The starting design is a nanobody set against a putative acetyltransferase from Fructilactobacillus fructivorans.

Target: MADDEITIRAANSKDAAPLIKLMKQLSKESKNFTTDVQVDQLTAETEAQAIDAVNATGTNLIMVAVAGTKLIGVLSISQVAPTVGELGVAILSDYQDMGLGTYLIQEAIDWIANFSQLDELTLSVLKTNQGAFRLYKKLGFVVTGQDDHVIEMKMNIKKG

Starting design: QVQLVESGGGLVQAGGSLRLSCAASGATSVIKSWTWFRQAPGKEREFVAAVNKILFLSTYLPSVKGRFTISRDNAKNTVYLQMSSLKPEDTAVYYCGGSYYNAIGAVELYDYWGQGTQVTVSS

This is the structural model for those sequences.
């Protein structure tokens, strides 16, 4: 069932409750997403408003990967300079190693090239997350620096 | 290393407003989530608000929801806490925190802390 059809699309306000659910599931799999009980007091309305604000920018993005009715992965772009966006990706462990990270990032690159003023993606990846690091290198991100905890990387995006 | 510096505290009458700022410097790209905590004299630090990068997800202490807003300015590496309808109960030192993780909540989840800024709300 979950392995048959996965779709990728921009998030909309109706994804708010499913995104909170995805965050809770990610927190059970990794301390990277640990939340305490008070996160349960977030309402879908607050996240729906955040999604609408993102969609109004033209330079910020939330994309979701959907298996049936379940959100299984998320990608975000936050503008950090006039033409530079910062990338974040999270995928449920049961759906990793299926090329989904590549697929999500390629859809985001297409969005950047065709629908935004951004021409560069940056990211930071924990040194302990070698899987993500290898994925980013394979996609064409290059190392630009590092500190005690993270490796910084970037990719230039060609416009049409 | 990351350095966090809070500003914007002060004395305000009940019902008033303040905007706290938390400016980050150094290797600021490591921060995946941000928080404000506060501590009144003789009390434990109390969670006030947090936001993460991955979902633009924000959360608030119930007693401040609707009155306080956390926001980010990525270009300036700064996080704000806009406080309105202030009450004497909001009097505290406010601390900004940051984490390597998209984690939200408990104080132990945050790796970097500022020195704090005093907010005093008089009646």
């Amino acid at each position: 069932m979950a392995d048959d059809e996965i779709t990728i699309r921009a998030a909309n306000s109706k994804d708010a409750a499913p995104l909170i659910k995805l965050m809770k599931q990610l927190s059970k799999e990794s301390k990277n997403f640990t939340t305490d009980v008070q996160v349960d007091q977030l309402t879908a309305e607050t996240e729906a408003q955040a999604i609408d604000a993102v969609n109004a920018t033209g330079t910020n993005l939330i994309m979701v990967a959907v298996a049936g009715t379940k959100l299984i992965g998320v990608l975000s772009i936050s503008q950090v300079a006039p033409t530079v966006g910062e990338l974040g990706v999270a995928i449920l462990s049961d759906y990793q190693d299926m090329g989904l990270g590549t697929y999500l990032i390629q859809e985001a690159i297409d969005w950047i090239a065709n629908f935004s003023q951004l021409d560069e993606l940056t990211l930071s990846v924990l040194k302990t997350n070698q899987g993500a690091f290898r994925l980013y290198k394979k996609l064409g991100f290059v190392v630009t620096g590092q500190d005690d905890h993270v490796i910084e990387m970037k990719m230039n995006i060609k416009k049409g | 290393q990351v350095q966090l510096v809070e500003s914007g505290g002060g004395l305000v009458q009940a019902g008033g407003s303040l905007r706290l700022s938390c400016a980050a410097s150094g290797a600021t790209s490591v921060i995946k989530s941000w928080t404000w905590f506060r501590q009144a004299p003789g009390k434990e630090r109390e969670f006030v608000a947090a936001v993460n990068k991955i979902l633009f997800l924000s959360t608030y202490l119930p007693s401040v929801k609707g009155r306080f807003t956390i926001s980010r300015d990525n270009a300036k590496n700064t996080v704000y806490l806009q406080m309105s309808s202030l009450k004497p109960e909001d009097t505290a030192v406010y601390y900004c925190g940051g984490s390597y993780y998209n984690a939200i909540g408990a104080v132990e989840l945050y790796d970097y802390w500022g020195q704090g800024t005093q907010v005093t709300v008089s009646s």

All structures and changes in binding described here are computed, and none has been checked by experiment. Residues are numbered sequentially along each chain, without an antibody numbering scheme.

The binder's CDR2 lays Ile54, Leu55, Phe56 and Leu57 against target strands and helices. CDR1 lies by the target's Ser124, Val150 and Glu152, while CDR3 pairs its backbone with the target loop from Asn32 to Asp36. Each trial alters the parent sequence, meaning the best binder so far.

## Trial 1

Do serine in place of Val30 and glutamate in place of Tyr101 make a better or a worse binder?

Result: A worse one is predicted, with no reliable pose. In the parent sequence, Val30 rests on the target's Val150, and Tyr101 on its Asn32 and Leu126. Both substitutions trade nonpolar surface for polar groups, so either could be responsible.

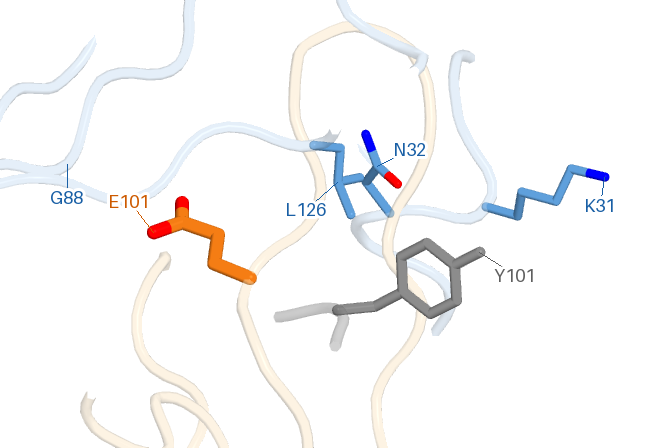
Glutamate in place of Tyr101, overlaid on the earlier pose near target Asn32 and Leu126, with the old side chain gray, the new one orange and target residues blue. The close-ups each come from a single predicted structure, whose polar contacts are dashed; the text follows the consensus of the predictions, so the two can differ.

## Trial 2

True or false: with glutamate in place of Lys32 and asparagine in place of Phe56, the binder holds less tightly?

Result: True; predicted binding is far weaker, and the pose is uncertain. Lys32 donates hydrogen bonds to the target's Ser124, which glutamate cannot do. Phe56 covers the target's Val54, Asn60, Ile62 and Ser78, a partly greasy patch that small, polar asparagine probably suits poorly.

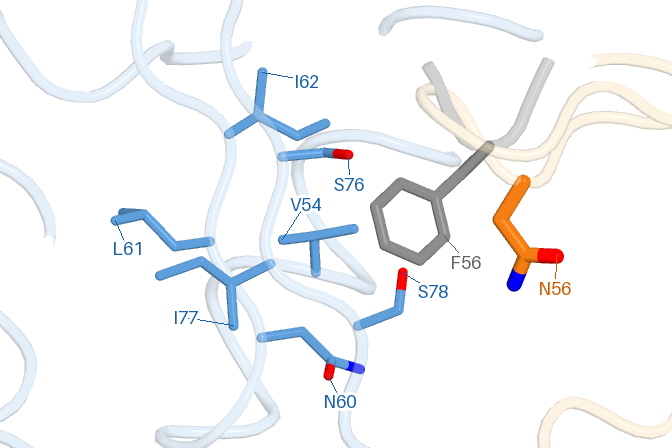
Asparagine in place of Phe56, with target Val54, Asn60, Ile62 and Ser78.

## Trial 3

What does arginine in place of Ile54 do to binding?

Result: It is predicted to impair binding severely, leaving no trustworthy pose. Ile54 nestles against the target's Val74, Gly88 and Val89, and its backbone hydrogen-bonds to target Ser76. A long, charged side chain is probably hard to bury there.

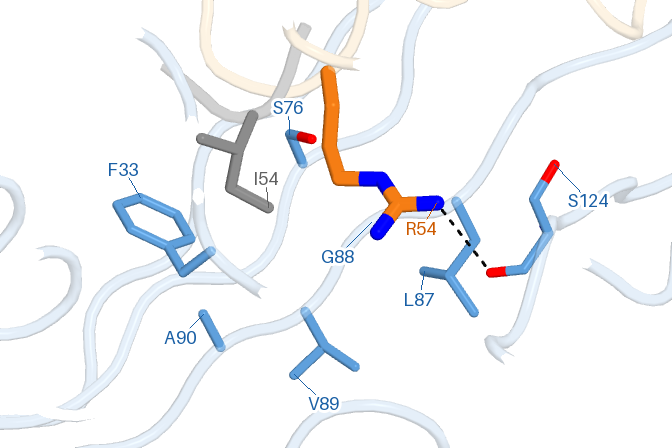
Arginine in place of Ile54, with target Ser76, Gly88 and Val89.

## Trial 4

Do tryptophan in place of Val30 and glutamate in place of Phe56 weaken binding?

Result: Yes, greatly, according to the model, which cannot place the binder reliably. Tryptophan may crowd the target's Val150, and glutamate would bring a charge beside its Val54 and Ile62. The two effects cannot be separated.

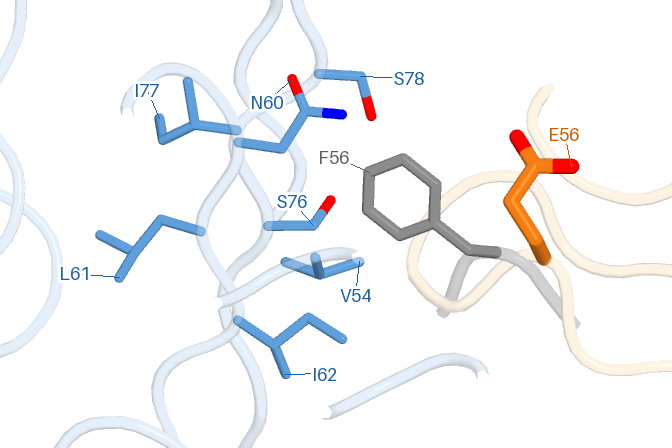
Glutamate in place of Phe56, with target Val54, Ile62 and Ser78.

## Trial 5

What is isoleucine in place of Ser58 likely to do to binding?

Result: Enhance it, by prediction. Ser58 only grazes the target's Leu42 and Thr46, whereas isoleucine settles onto Thr46, plausibly filling spare room. The binder's Thr59 and Lys65 also gain hydrogen bonds to target Gln41 and Thr43, respectively. Ile58 joins the parent sequence.

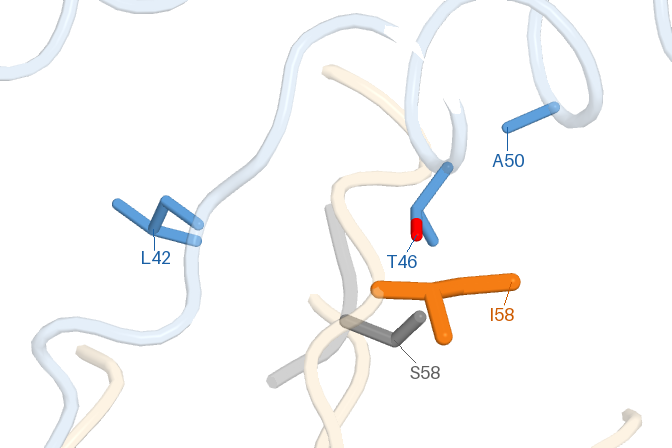
Isoleucine in place of Ser58, with target Leu42, Thr46 and Ala50.

## Trial 6

How does tyrosine in place of Gly105 affect affinity?

Result: Predicted affinity decreases. Glycine hardly meets the target, while tyrosine lies against target Asp36 and Gln38 and adds a backbone hydrogen bond to Asp36. However, the binder's Ile54 leaves target Gly88 and Val89, and its Lys32 loses a salt bridge to target Glu86. The ring may win local contact by shifting the binder elsewhere.

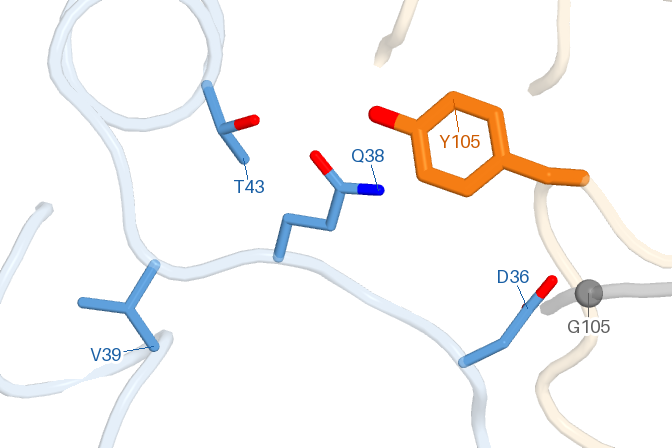
Tyrosine in place of Gly105, with target Asp36, Gln38 and Val39.

## Trial 7

Would phenylalanine in place of Ser29 and leucine in place of Tyr101 give a better or a worse binder?

Result: A better one is predicted. Ser29 offers a hydrogen bond to the target's Glu152; phenylalanine instead spreads over target Gln146, Val150 and Glu152, with its backbone bonded to Ser124. Tyr101, by now against target Lys31 and Asn32, gives way to a leucine touching Asn32 and Leu126. Added nonpolar contact at either site could explain the gain, and both substitutions are kept.

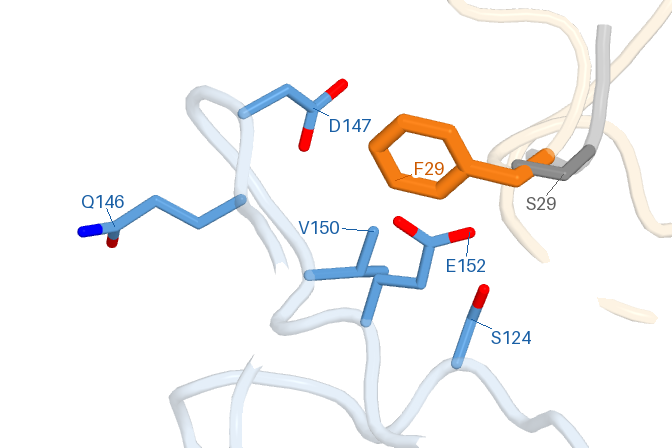
Phenylalanine in place of Ser29, with target Ser124, Gln146, Val150 and Glu152.

## Trial 8

True or false: arginine in place of Ile54 makes this updated parent sequence bind less tightly?

Result: True; the predicted loss is again large, with no dependable pose. Ile54 here touches the target's Phe33, Gly88 and Val89. The repeated outcome suggests that this nonpolar site is itself unsuited to arginine.

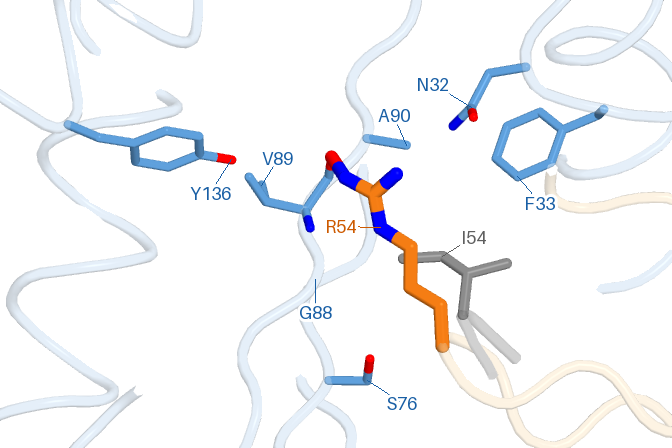
Arginine in place of Ile54, with target Phe33, Ser76, Gly88 and Val89.

## Trial 9

What do leucine in place of Ile104 and aspartate in place of Ala106 do to binding?

Result: They sharply impair predicted binding. Ile104 pairs its backbone with the target's Thr34 and Asp36; leucine keeps a bond only to Asp36, while touching it and Val39. Aspartate retains alanine's backbone bond to target Asp36 but brings like charges together. Disturbed loop pairing or repulsion could contribute, though neither is isolated.

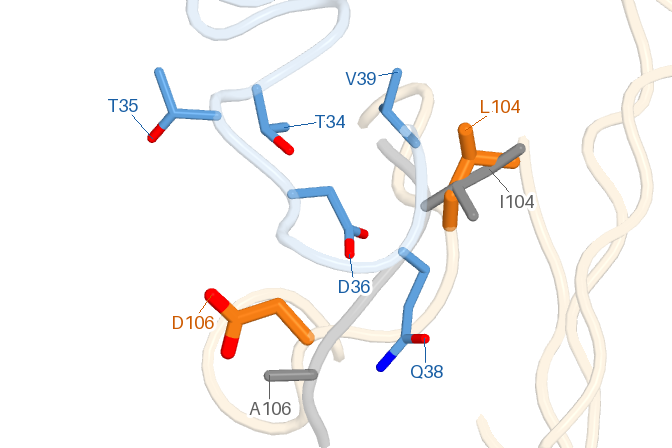
Leucine in place of Ile104 and aspartate in place of Ala106, with target Thr34, Asp36 and Val39.

## Trial 10

Do threonine in place of Tyr100 and threonine in place of Asn102 weaken binding?

Result: Yes, the computed drop is large and the pose unresolved. Tyr100 leans on the target's Leu126 and His149, while Asn102 bonds to its Asn32 and touches Phe33. Threonine lacks the reach of the ring, and its branching might disturb the backbone at position 102.

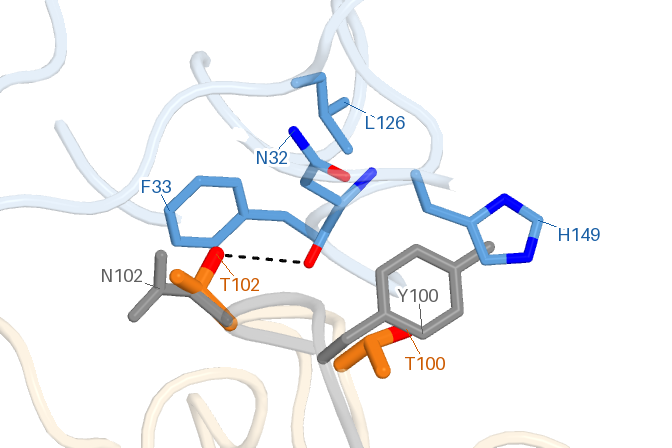
Threonines in place of Tyr100 and Asn102, with target Asn32, Phe33, Leu126 and His149.

## Trial 11

What is phenylalanine in place of Leu55 likely to do to binding?

Result: Diminish it, by prediction. Leucine touches the target's Leu19, Met23 and Val74. The ring gives up Leu19 and adds Phe33, Ser76 and Gly88, but the binder's Asn102 and Ala103 lose backbone hydrogen bonds to target Asn32. With this CDR3, fitting the ring may come at the expense of loop pairing.

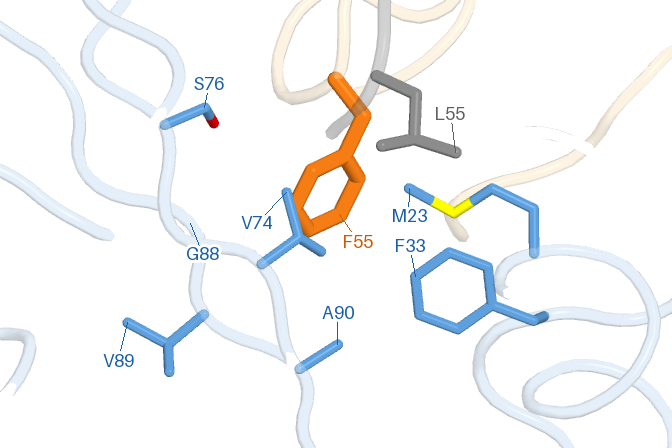
Phenylalanine in place of Leu55, with target Met23, Phe33, Val74 and Gly88.

## Trial 12

How do leucine in place of Phe56 and glutamate in place of Leu101 affect affinity?

Result: Predicted affinity falls steeply. Leu56 keeps the target's Val54 and Ile62 but no longer reaches Ser78. Glu101 abandons target Asn32 and Leu126 and merely brushes Lys31. Both sites lose coverage, so neither alone can be blamed.

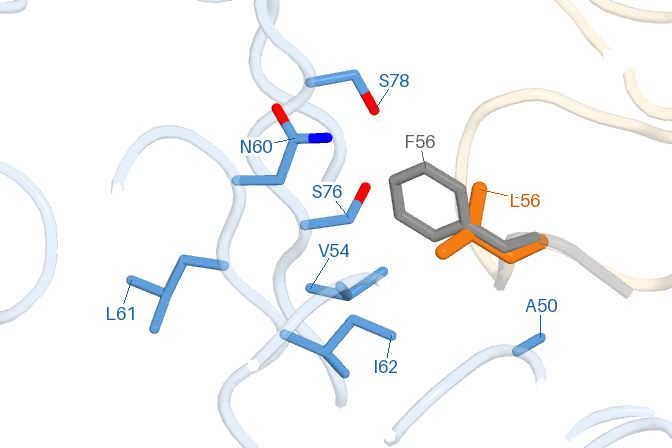
Leucine in place of Phe56, with target Val54, Ile62 and Ser78.

## Trial 13

Do phenylalanine in place of Leu55 and leucine in place of Ile104 make a better or a worse binder?

Result: A better one is predicted. Phe55 makes the contacts seen in trial 11 and also reaches the target's Val89 and Ala90. Leu104 gives up backbone pairing with target Thr34, keeps a bond to Asp36, and lies against Gln38, Val39 and Leu42.

Phe55 alone fares worse, as does Leu104 alongside Asp106, so the benefit appears to depend on context. Perhaps leucine gives CDR3 a seat that accommodates the ring. Both substitutions enter the parent sequence.

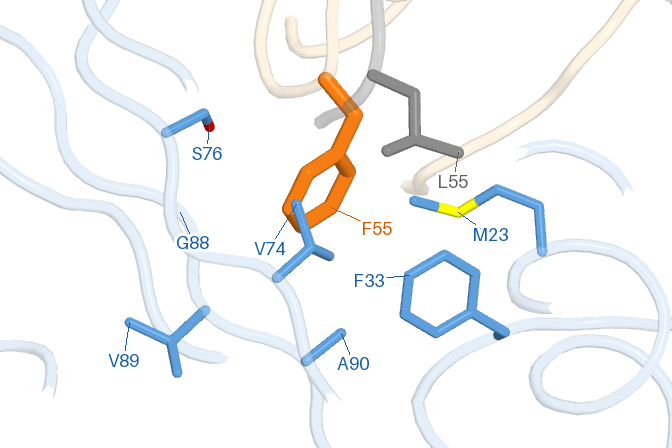
Phenylalanine in place of Leu55, with target Met23, Phe33, Val74, Val89 and Ala90.

## Trial 14

True or false: aspartate in place of Ala106 and asparagine in place of Asp111 loosen binding?

Result: False; predicted binding is roughly equal, and the parent sequence stands. Position 106 keeps its contact and backbone bond with the target's Asp36, while position 111 has no lasting contact either way. Charge repulsion alone therefore seems a poor explanation for trial 9.

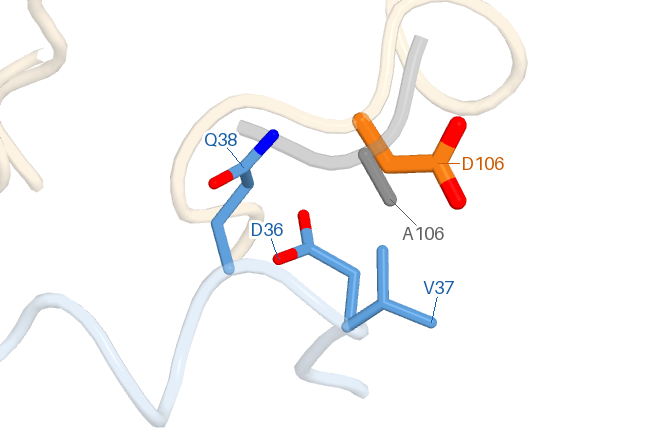
Aspartate in place of Ala106, with target Asp36, Val37 and Gln38.

## Trial 15

What do valine in place of Ala103 and aspartate in place of Ala106 do to binding?

Result: They are predicted to impair it greatly. Ala103 only skims the target's Asp36, whereas valine presses on its Thr34. Asp106 loses the backbone bond to target Asp36, and the binder's Leu101 and Leu109 lose contacts with the same loop. Since Asp106 is tolerated in trial 14, valine or the combination probably displaces CDR3.

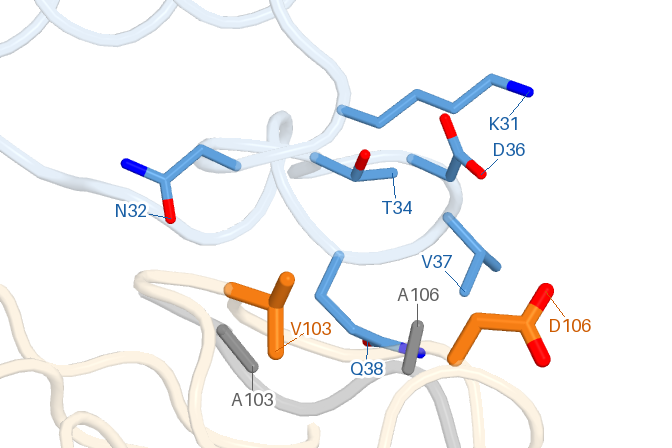
Valine in place of Ala103 and aspartate in place of Ala106, with target Thr34, Asp36 and Gln38.

## Trial 16

Does lysine in place of Leu104 weaken binding?

Result: Yes, by a wide margin in the model. Leucine bonds to the target's Asp36 and covers Gln38, Val39 and Leu42, but lysine holds no stable contact. The binder's Val30 and Lys32 also lose target Val150 and Ser124, respectively. A charge on this nonpolar patch apparently shifts the whole binder.

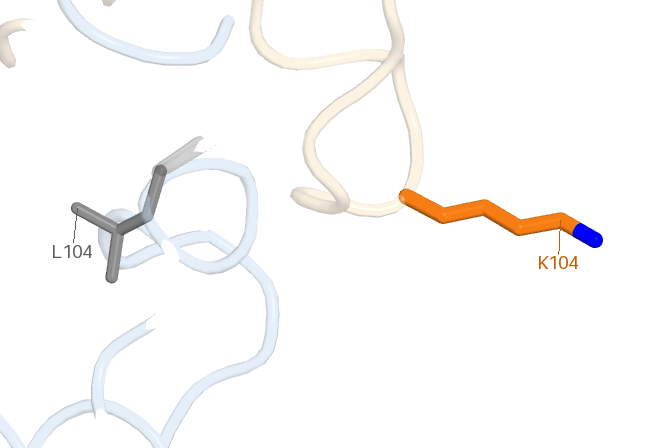
Lysine in place of Leu104, with the old binder overlaid on the new pose and no target residue near enough to draw.

## What the target favors

The best design comes from trial 13 and carries Phe29, Phe55, Ile58, Leu101 and Leu104. It has a confidently modelled interface and is predicted to bind far better than the starting design.

Final design: QVQLVESGGGLVQAGGSLRLSCAASGATFVIKSWTWFRQAPGKEREFVAAVNKIFFLITYLPSVKGRFTISRDNAKNTVYLQMSSLKPEDTAVYYCGGSYLNALGAVELYDYWGQGTQVTVSS

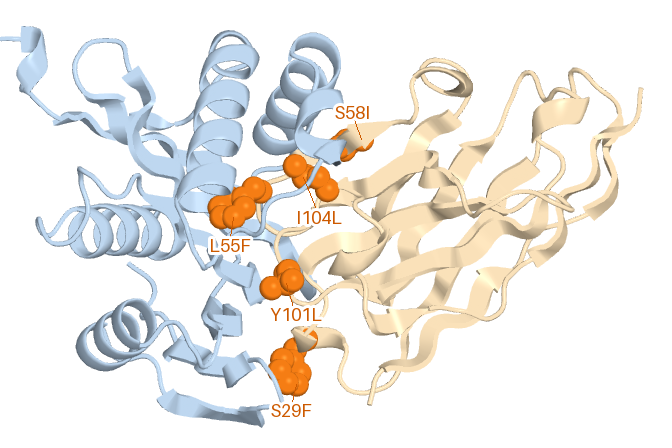
The whole final complex, with the target pale blue, the binder pale orange and side chains changed from the start as orange spheres.

The predictions favor a nonpolar CDR2 core: isoleucine at 54, phenylalanine at 56 over the target's Val54 and Ile62, and isoleucine at 58 on its Thr46. Phenylalanine at 55 is favored only together with leucine at 104. Phe29 and Leu101, tested as a pair, cover target Gln146 and Glu152, and Thr34 and Leu126, respectively.

The models also favor keeping the binder's Val30, Lys32, Tyr100 and Asn102, though each is changed only in pairs, along with small residues at 103 and 105 and CDR3's backbone bonds to target Asp36. They disfavor arginine at 54, lysine at 104 and, less certainly, polar residues at 56 or glutamate at 101. Extra bulk appears useful only when the rest of the interface can accommodate it.